Side-chain edits in a nanobody against MT1309

The surface we are looking at belongs to MT1309, an uncharacterized protein from Mycobacterium tuberculosis, and it is mostly helical. One helix presents a pair of glutamates, another offers a lysine beside a nonpolar patch, and the end of the chain lies nearby. Nothing here is measured: every structure and every outcome is a prediction.

The target sequence is: AAIGLAVATAGTAGANTKDEAFIAQMESIGVTFSSPQVATQQAQLVCKKLASGETGTEIAEEVLSQTNLTTKQAAYFVVDATKAYCPQYASQLT

The starting nanobody is: EVQLVESGGGVVQPGRSLRLSCAASGFSFDDASMHWVRQAPGKGLEWIGNILLVDLTDYNPSLKSLVTISRDDSTNTLYLQMNSLRAEDTAIYYCARGDFGRRGRGGRDYYFDYWGKGTLVTVSS

The two are predicted to dock like this:
């Protein structure tokens, strides 16, 4: 697992439908979070970095340097977090 | 053995478009950061851009309006679309795989552990 991620997941209790959908999307590719709050905090950090001018590929590479995720997992994390929490930046990923 | 084979180069008139291909084998292509780099005659290497997913790319800002990088993971092929070509775009174009070691550094510098022999594009007026 990676920073803030857990092998055995707690349920997604207390999250809104968007948070549940995001977490489910990540779980489908093998990425788990220690709690729904960590998941949303990490996704919102992606949004803050995009707003500051970092590119999506730069953010994915930072995730890779700080976690044991695969390149594909890190890349999907950035894309899915952006689409879920800051879709105004999605066009900047391409 | 990792192999990257570029193709699609040749002589093209200014203002035209050209698409280059890079056939990849010997590694898990869909889990790789793939890059395009070029070298004009007598010049150093110039990074063009990279792609991690079909919808996750980054470009050299000076070239962004002229190029598009795409990938087809089902055929292990990387593409570079170039539009409105100019004489200054004459170069050898290389595809390259991003270095695994970069994961451990957190930096924004790119290191390439494999790249092809290149394909020559000549833009001739």
């Amino acid at each position: 697992a990676a920073i803030g991620l857990a092998v055995a997941t707690a349920g997604t209790a207390g999250a809104n439908t968007k948070d549940e959908a995001f977490i489910a999307q990540m779980e489908s590719i093998g990425v788990t979070f220690s709690s729904p709050q960590v998941a949303t905090q990490q996704a919102q950090l992606v949004c803050k970095k995009l707003a500051s001018g970092e590119t999506g590929t730069e953010i994915a590479e930072e995730v890779l340097s700080q976690t044991n995720l695969t390149t594909k997992q890190a890349a999907y994390f950035v894309v899915d977090a952006t689409k879920a929490y800051c879709p105004q930046y999605a066009s900047q990923l391409t | 053995e990792v192999q990257l084979v570029e193709s699609g180069g040749g002589v093209v008139q200014p203002g035209r478009s050209l698409r280059l291909s890079c056939a990849a084998s010997g590694f898990s292509f869909d889990d790789a950061s793939m890059h395009w780099v070029r070298q004009a005659p007598g010049k150093g290497l110039e990074w063009i851009g990279n792609i991690l997913l079909v919808d996750l790319t980054d470009y050299n800002p000076s070239l962004k309006s002229l190029v598009t990088i795409s990938r087809d993971d089902s055929t292990n092929t990387l593409y570079l679309q170039m539009n409105s070509l100019r004489a200054e775009d004459t170069a050898i174009y290389y595809c390259a795989r991003g270095d695994f070691g970069r994961r451990g550094r957190g930096g924004r510098d790119y290191y390439f552990d494999y790249w092809g022999k290149g394909t020559l594009v000549t833009v001739s007026s």

Numbering runs sequentially along each chain, not by an antibody scheme. At the outset, the binder's CDR2 lays Leu52, Leu53 and Leu56 around target Ala75, CDR1 meets target Thr71 and Lys72, and CDR3 arginines pair with target Glu58 and Glu61. Each candidate edits the best binder so far, the parent sequence, and is compared with it.

With Ser33Thr, predicted affinity probably falls. Either side chain only grazes target Thr71, but binder Arg108 loses its salt bridge to target Glu58, which may matter.

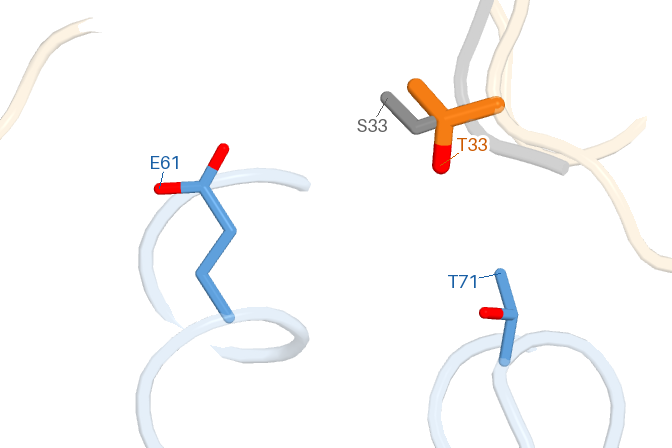
Ser33Thr near target Glu61 and Thr71, with the old side chain gray, the new one orange and target residues blue. Dashes in these pictures mark polar contacts in a single prediction; the description keeps to bonds found in a majority of the models.

Predicted binding by the Leu53Phe variant trails far behind the parent sequence. Leucine rests against target Ala75 and Tyr76; with phenylalanine, the binder cannot be placed reliably. The rigid ring may be too bulky here.

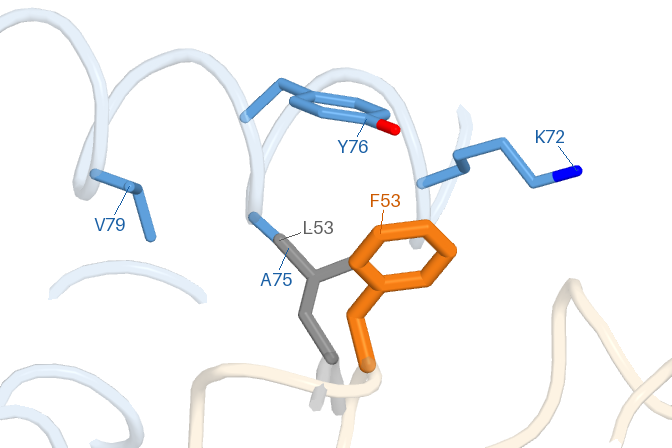
Leu53Phe with target Lys72, Ala75, Tyr76 and Val79.

The computed outcome for Gly98Glu+Gly107Arg is a loss. Neither CDR3 glycine holds a steady contact. The new arginine pairs with target Glu58, but the glutamate approaches target Glu61, and repulsion may outweigh that pairing.

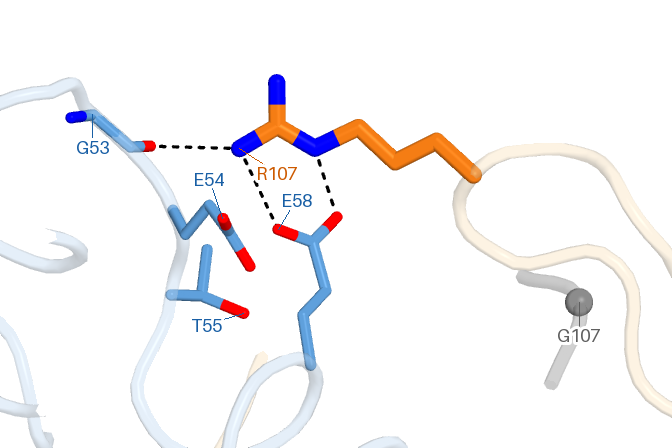
Gly107Arg with target Gly53 and Glu58, the old binder overlaid on the new pose.

When it comes to Asp55Leu+Gly98Glu+Gly107Arg, modelled binding gets worse. Binder position 55 gives up its salt bridge to target Lys83 and its contact with Val79. The nanobody sits differently, its Glu98 now at target Tyr76 and its Arg107 at target Thr70.

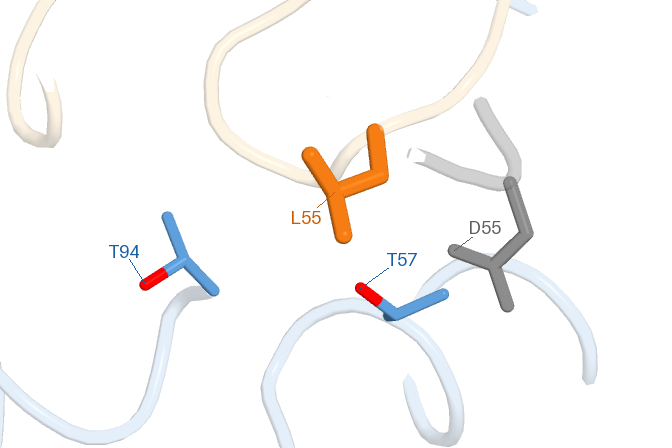
Asp55Leu with target Thr57 and Thr94, the old binder overlaid on the new pose.

The Ser33Thr+Leu53Asp+Asp55Leu+Gly98Glu variant is predicted to bind about as well, and is not kept. In a shifted pose, binder Asp53 takes over from Asp30 in pairing with target Lys72, and binder Leu55 covers target Tyr76 and Val79. Binder Glu98, near target Glu61, may offset these contacts.

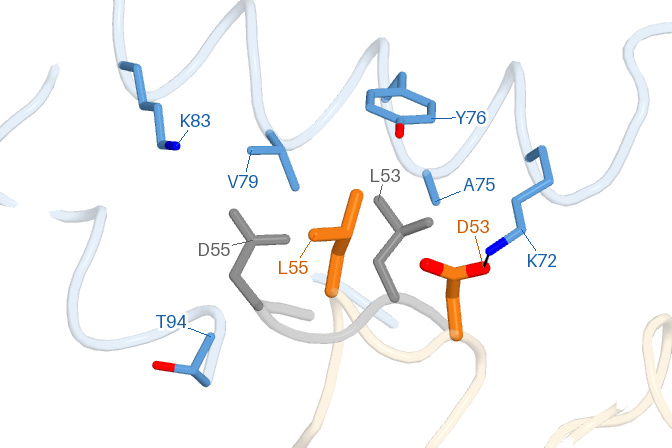
Asp55Leu and Leu53Asp with target Lys72, Tyr76 and Val79.

With Asp31Thr+Thr57Leu+Arg103Ser+Tyr110His, expected affinity falls. Binder position 31 loses its hydrogen bonds to the backbone of target Thr71 and Lys72, and binder position 110 leaves target Glu61. The main-chain bond from binder position 57 to target Leu93 survives the new side chain.

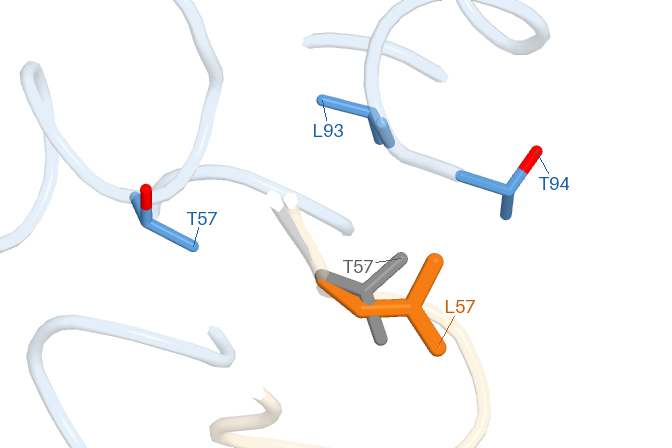
Thr57Leu with target Thr57, Leu93 and Thr94.

Modelled binding by Leu56Tyr+Arg108Tyr falls far short of the parent sequence, with no dependable pose. Binder Leu56 nestles among target Gly56, Thr57, Ala75, Val79 and Leu93, where tyrosine may not fit. The charge facing target Glu58 also disappears, so either edit could be responsible.

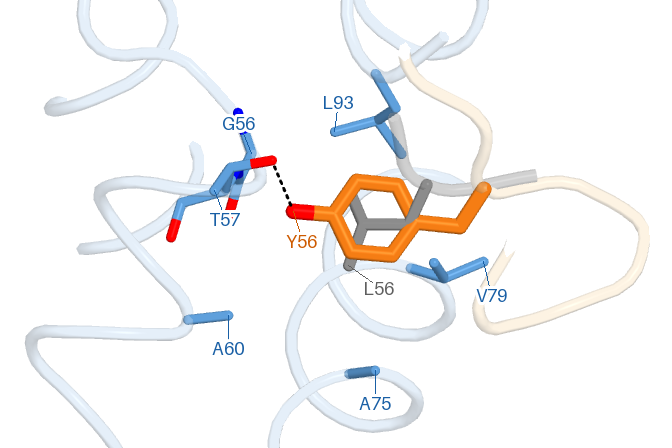
Leu56Tyr with target Gly56, Ala75, Val79 and Leu93.

The predicted outcome for Asp31Ser+Leu52Ile+Asp55Val+Tyr111Thr is a large loss. The edits alter residues that hold target Thr71, Ala75 and Lys83, among others. No trustworthy arrangement emerges, and we cannot divide the blame.

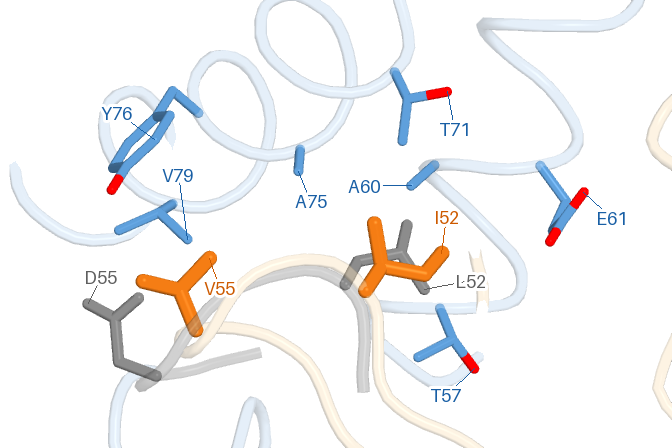
Leu52Ile and Asp55Val with target Thr57, Thr71, Ala75 and Val79.

Now, with Ser33Thr+Asp55Leu+Thr57Ile+Gly101Glu, predicted binding gets slightly better. The pose shifts, and binder Thr33 hydrogen-bonds to target Glu61. Binder Leu55 trades the old salt bridge for contact with target Ala75 and Tyr76, while binder Ile57 keeps its backbone bond and reaches target Thr94. The new glutamate finds no steady partner. No single edit can claim the gain, and all four enter the parent sequence.

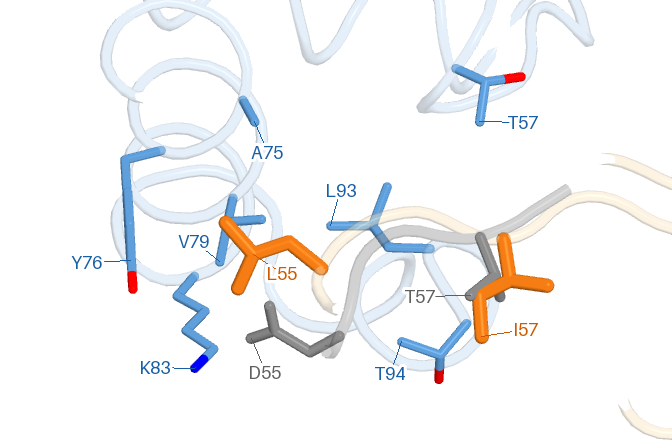
Asp55Leu and Thr57Ile with target Ala75, Tyr76, Leu93 and Thr94.

The Leu53Thr variant is predicted to bind better, and is carried forward. Leucine in this parent leans on target Thr71 and Lys72; threonine settles against target Ala75, and binder Leu55 moves onto target Val79. A smaller, more polar residue plausibly lets CDR2 seat more comfortably.

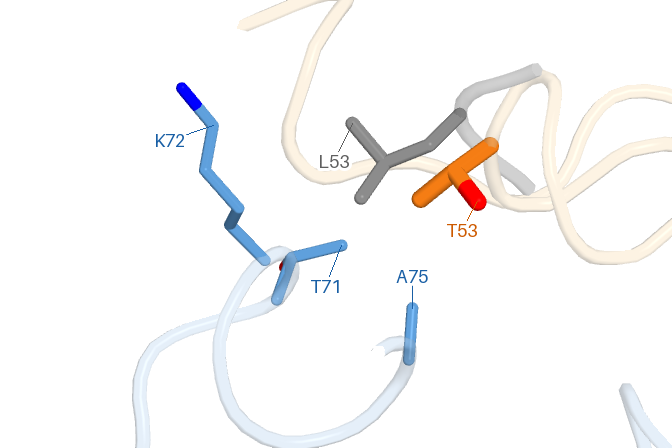
Leu53Thr with target Thr71, Lys72 and Ala75.

With Asp30Asn+Asp99Val+Gly104Ser, computed affinity stays about where it was, and the parent sequence stands. These positions brush the target at most. Binder Phe100 gains contact with target Glu58 and Glu61 as binder Arg103 loses its salt bridge to the latter, perhaps an even trade.

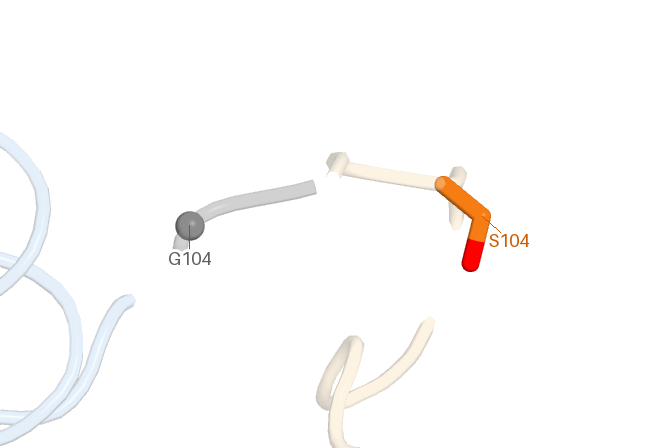
Gly104Ser, the old binder overlaid on the new pose, with no target residue close enough to draw.

Predicted binding by Asp31Leu+Leu52Ile+Leu56Ser+Tyr59Asp lags far behind the parent sequence, and the placement becomes uncertain. Leucine cannot supply aspartate's hydrogen bond to target Thr71, and serine probably underfills the space beside target Ala75 and Leu93, though neither effect is isolated.

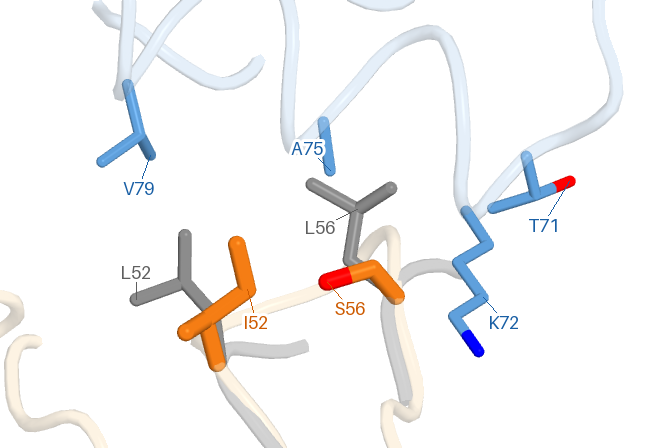
Leu56Ser and Leu52Ile with target Thr71, Ala75 and Val79, the old binder overlaid on the new pose.

The modelled outcome for Thr53Asp+Val54Pro+Gly107Arg is a gain, and all three edits are kept. Binder Asp53 retains the contact with target Ala75 and adds a salt bridge to target Lys72. Proline may stiffen CDR2, while the arginine only skims target Glu58. Their separate shares are unknown.

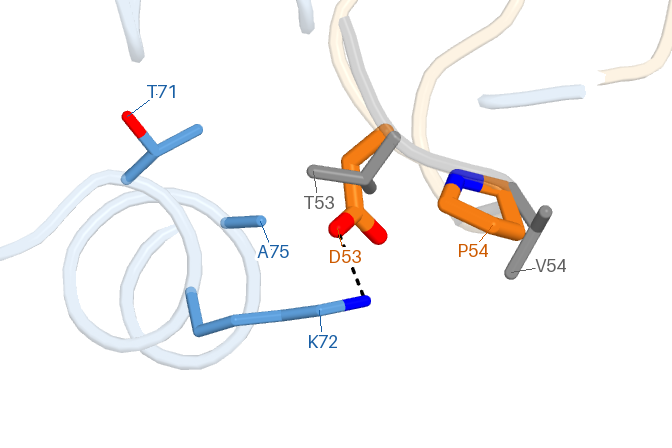
Thr53Asp and Val54Pro with target Thr71, Lys72 and Ala75.

When it comes to Thr33Ser+Leu55Val, predicted binding gets better, and this becomes the parent sequence. Serine preserves the hydrogen bond to target Glu61. Valine touches target Ala75 as well as Tyr76 and Val79, suggesting that its compact shape suits this nonpolar patch.

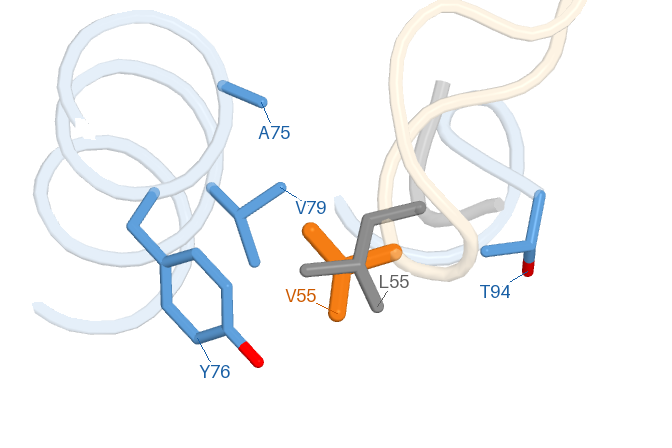
Leu55Val with target Ala75, Tyr76 and Val79.

The Ser33Tyr+Pro54Thr+Asp58Leu+Arg107His variant is expected to bind far worse, and has no reliable pose. In the parent, binder Arg107 now pairs with target Glu58 and bonds to the backbone of target Gly53; shorter, mostly neutral histidine is unlikely to do both. Binder Ser33 and Asp58 also make contacts, so the cause stays open.

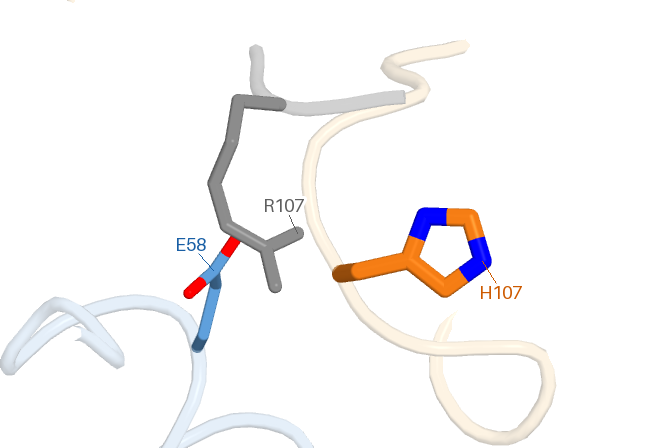
Arg107His with target Glu58, the old binder overlaid on the new pose.

With Asp53Phe+Val55Leu, predicted affinity falls steeply. The ring spreads over target Ala75 and Tyr76, while binder position 55 keeps only target Val79. Phenylalanine may be crowding its neighbour off the patch.

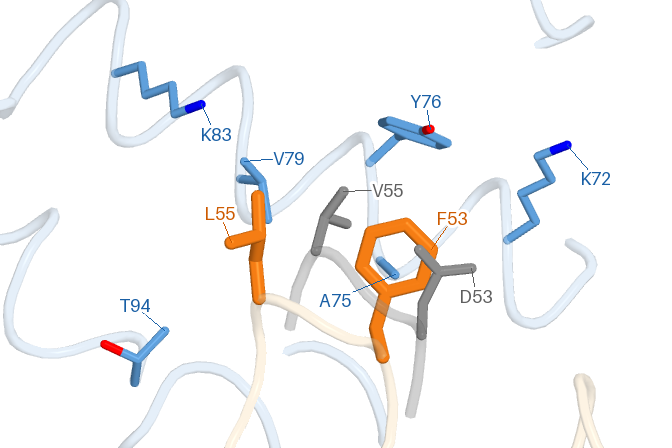
Val55Leu and Asp53Phe with target Lys72, Ala75, Tyr76 and Val79.

Computed binding by Val55Leu alone trails the parent sequence. Even without the ring, leucine loses target Ala75 and Tyr76, so its own shape seems the poorer fit. The steeper drop in the previous candidate points to an added cost from phenylalanine.

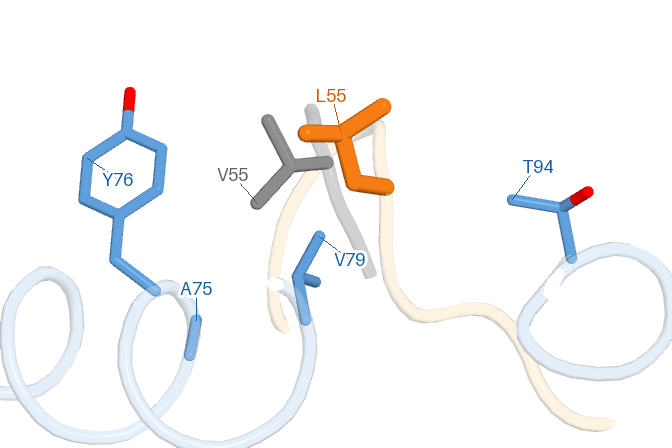
Val55Leu with target Ala75, Tyr76 and Val79.

The predicted outcome for Asp31Glu+Asp53Phe+Val55Leu is a large loss. The longer glutamate adds hydrogen bonding and packing at target Thr71, yet this does not rescue the CDR2 pair, whose leucine again holds only target Val79.

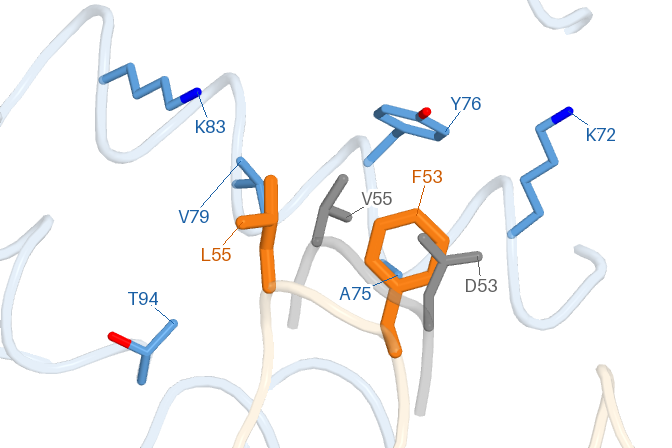
Val55Leu and Asp53Phe beside target Lys72, Ala75, Tyr76 and Val79.

Now, with Arg108Asn, modelled binding gets worse. The backbone hydrogen bond to target Glu58 persists, so direct contacts do not explain it. Losing positive charge near an acidic surface may contribute, as may binder Phe100 leaving target Glu61 and Leu64.

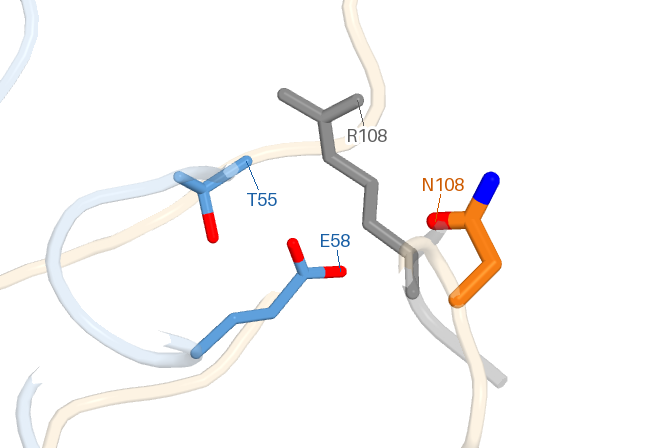
Arg108Asn with target Thr55 and Glu58.

The best design overall is the Thr33Ser+Leu55Val candidate, predicted to bind far better than the start and with a confidently modelled interface. Its net edits are Leu53Asp+Val54Pro+Asp55Val+Thr57Ile+Gly101Glu+Gly107Arg.

Its sequence is: EVQLVESGGGVVQPGRSLRLSCAASGFSFDDASMHWVRQAPGKGLEWIGNILDPVLIDYNPSLKSLVTISRDDSTNTLYLQMNSLRAEDTAIYYCARGDFERRGRGRRDYYFDYWGKGTLVTVSS

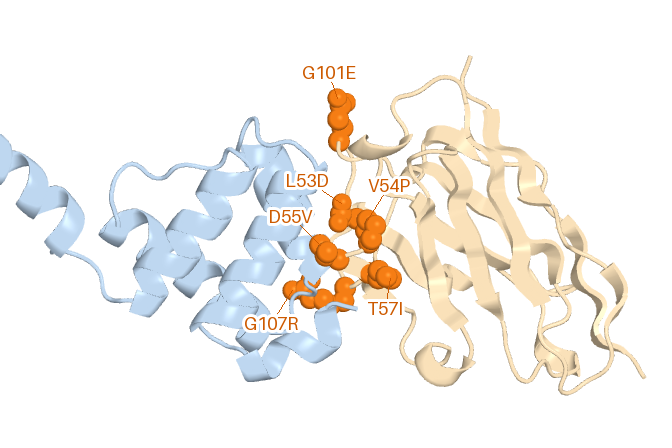
The whole final complex, target pale blue and binder pale orange, with side chains that differ from the start as orange spheres.

So what does this target want? The predictions favor a CDR2 that covers target Ala75, Tyr76, Val79 and Leu93 with modest aliphatic side chains: valine over leucine at binder position 55, and leucine retained at 56. At binder position 53 they favor something small and polar, threonine or aspartate, although aspartate's salt bridge is absent from the final model. Around this core, binder Leu52 and Asp31 meet target Thr71, binder Asn50 and Asp58 meet target Thr57, and the backbone of binder Ile57 bonds to target Leu93.

Along the acidic helix, the favored binder has a small hydrogen-bonding residue at position 33, its Phe100 against target Glu61 and Leu64, and arginines at 103, 107 and 108 near target Glu58 and Glu61. The predictions argue most clearly against phenylalanine at binder position 53, and also against exchanging its Arg108 for asparagine. Glutamate at binder position 98, isoleucine at 52, and tyrosine or serine at 56 look unpromising too, though each appears only alongside other edits.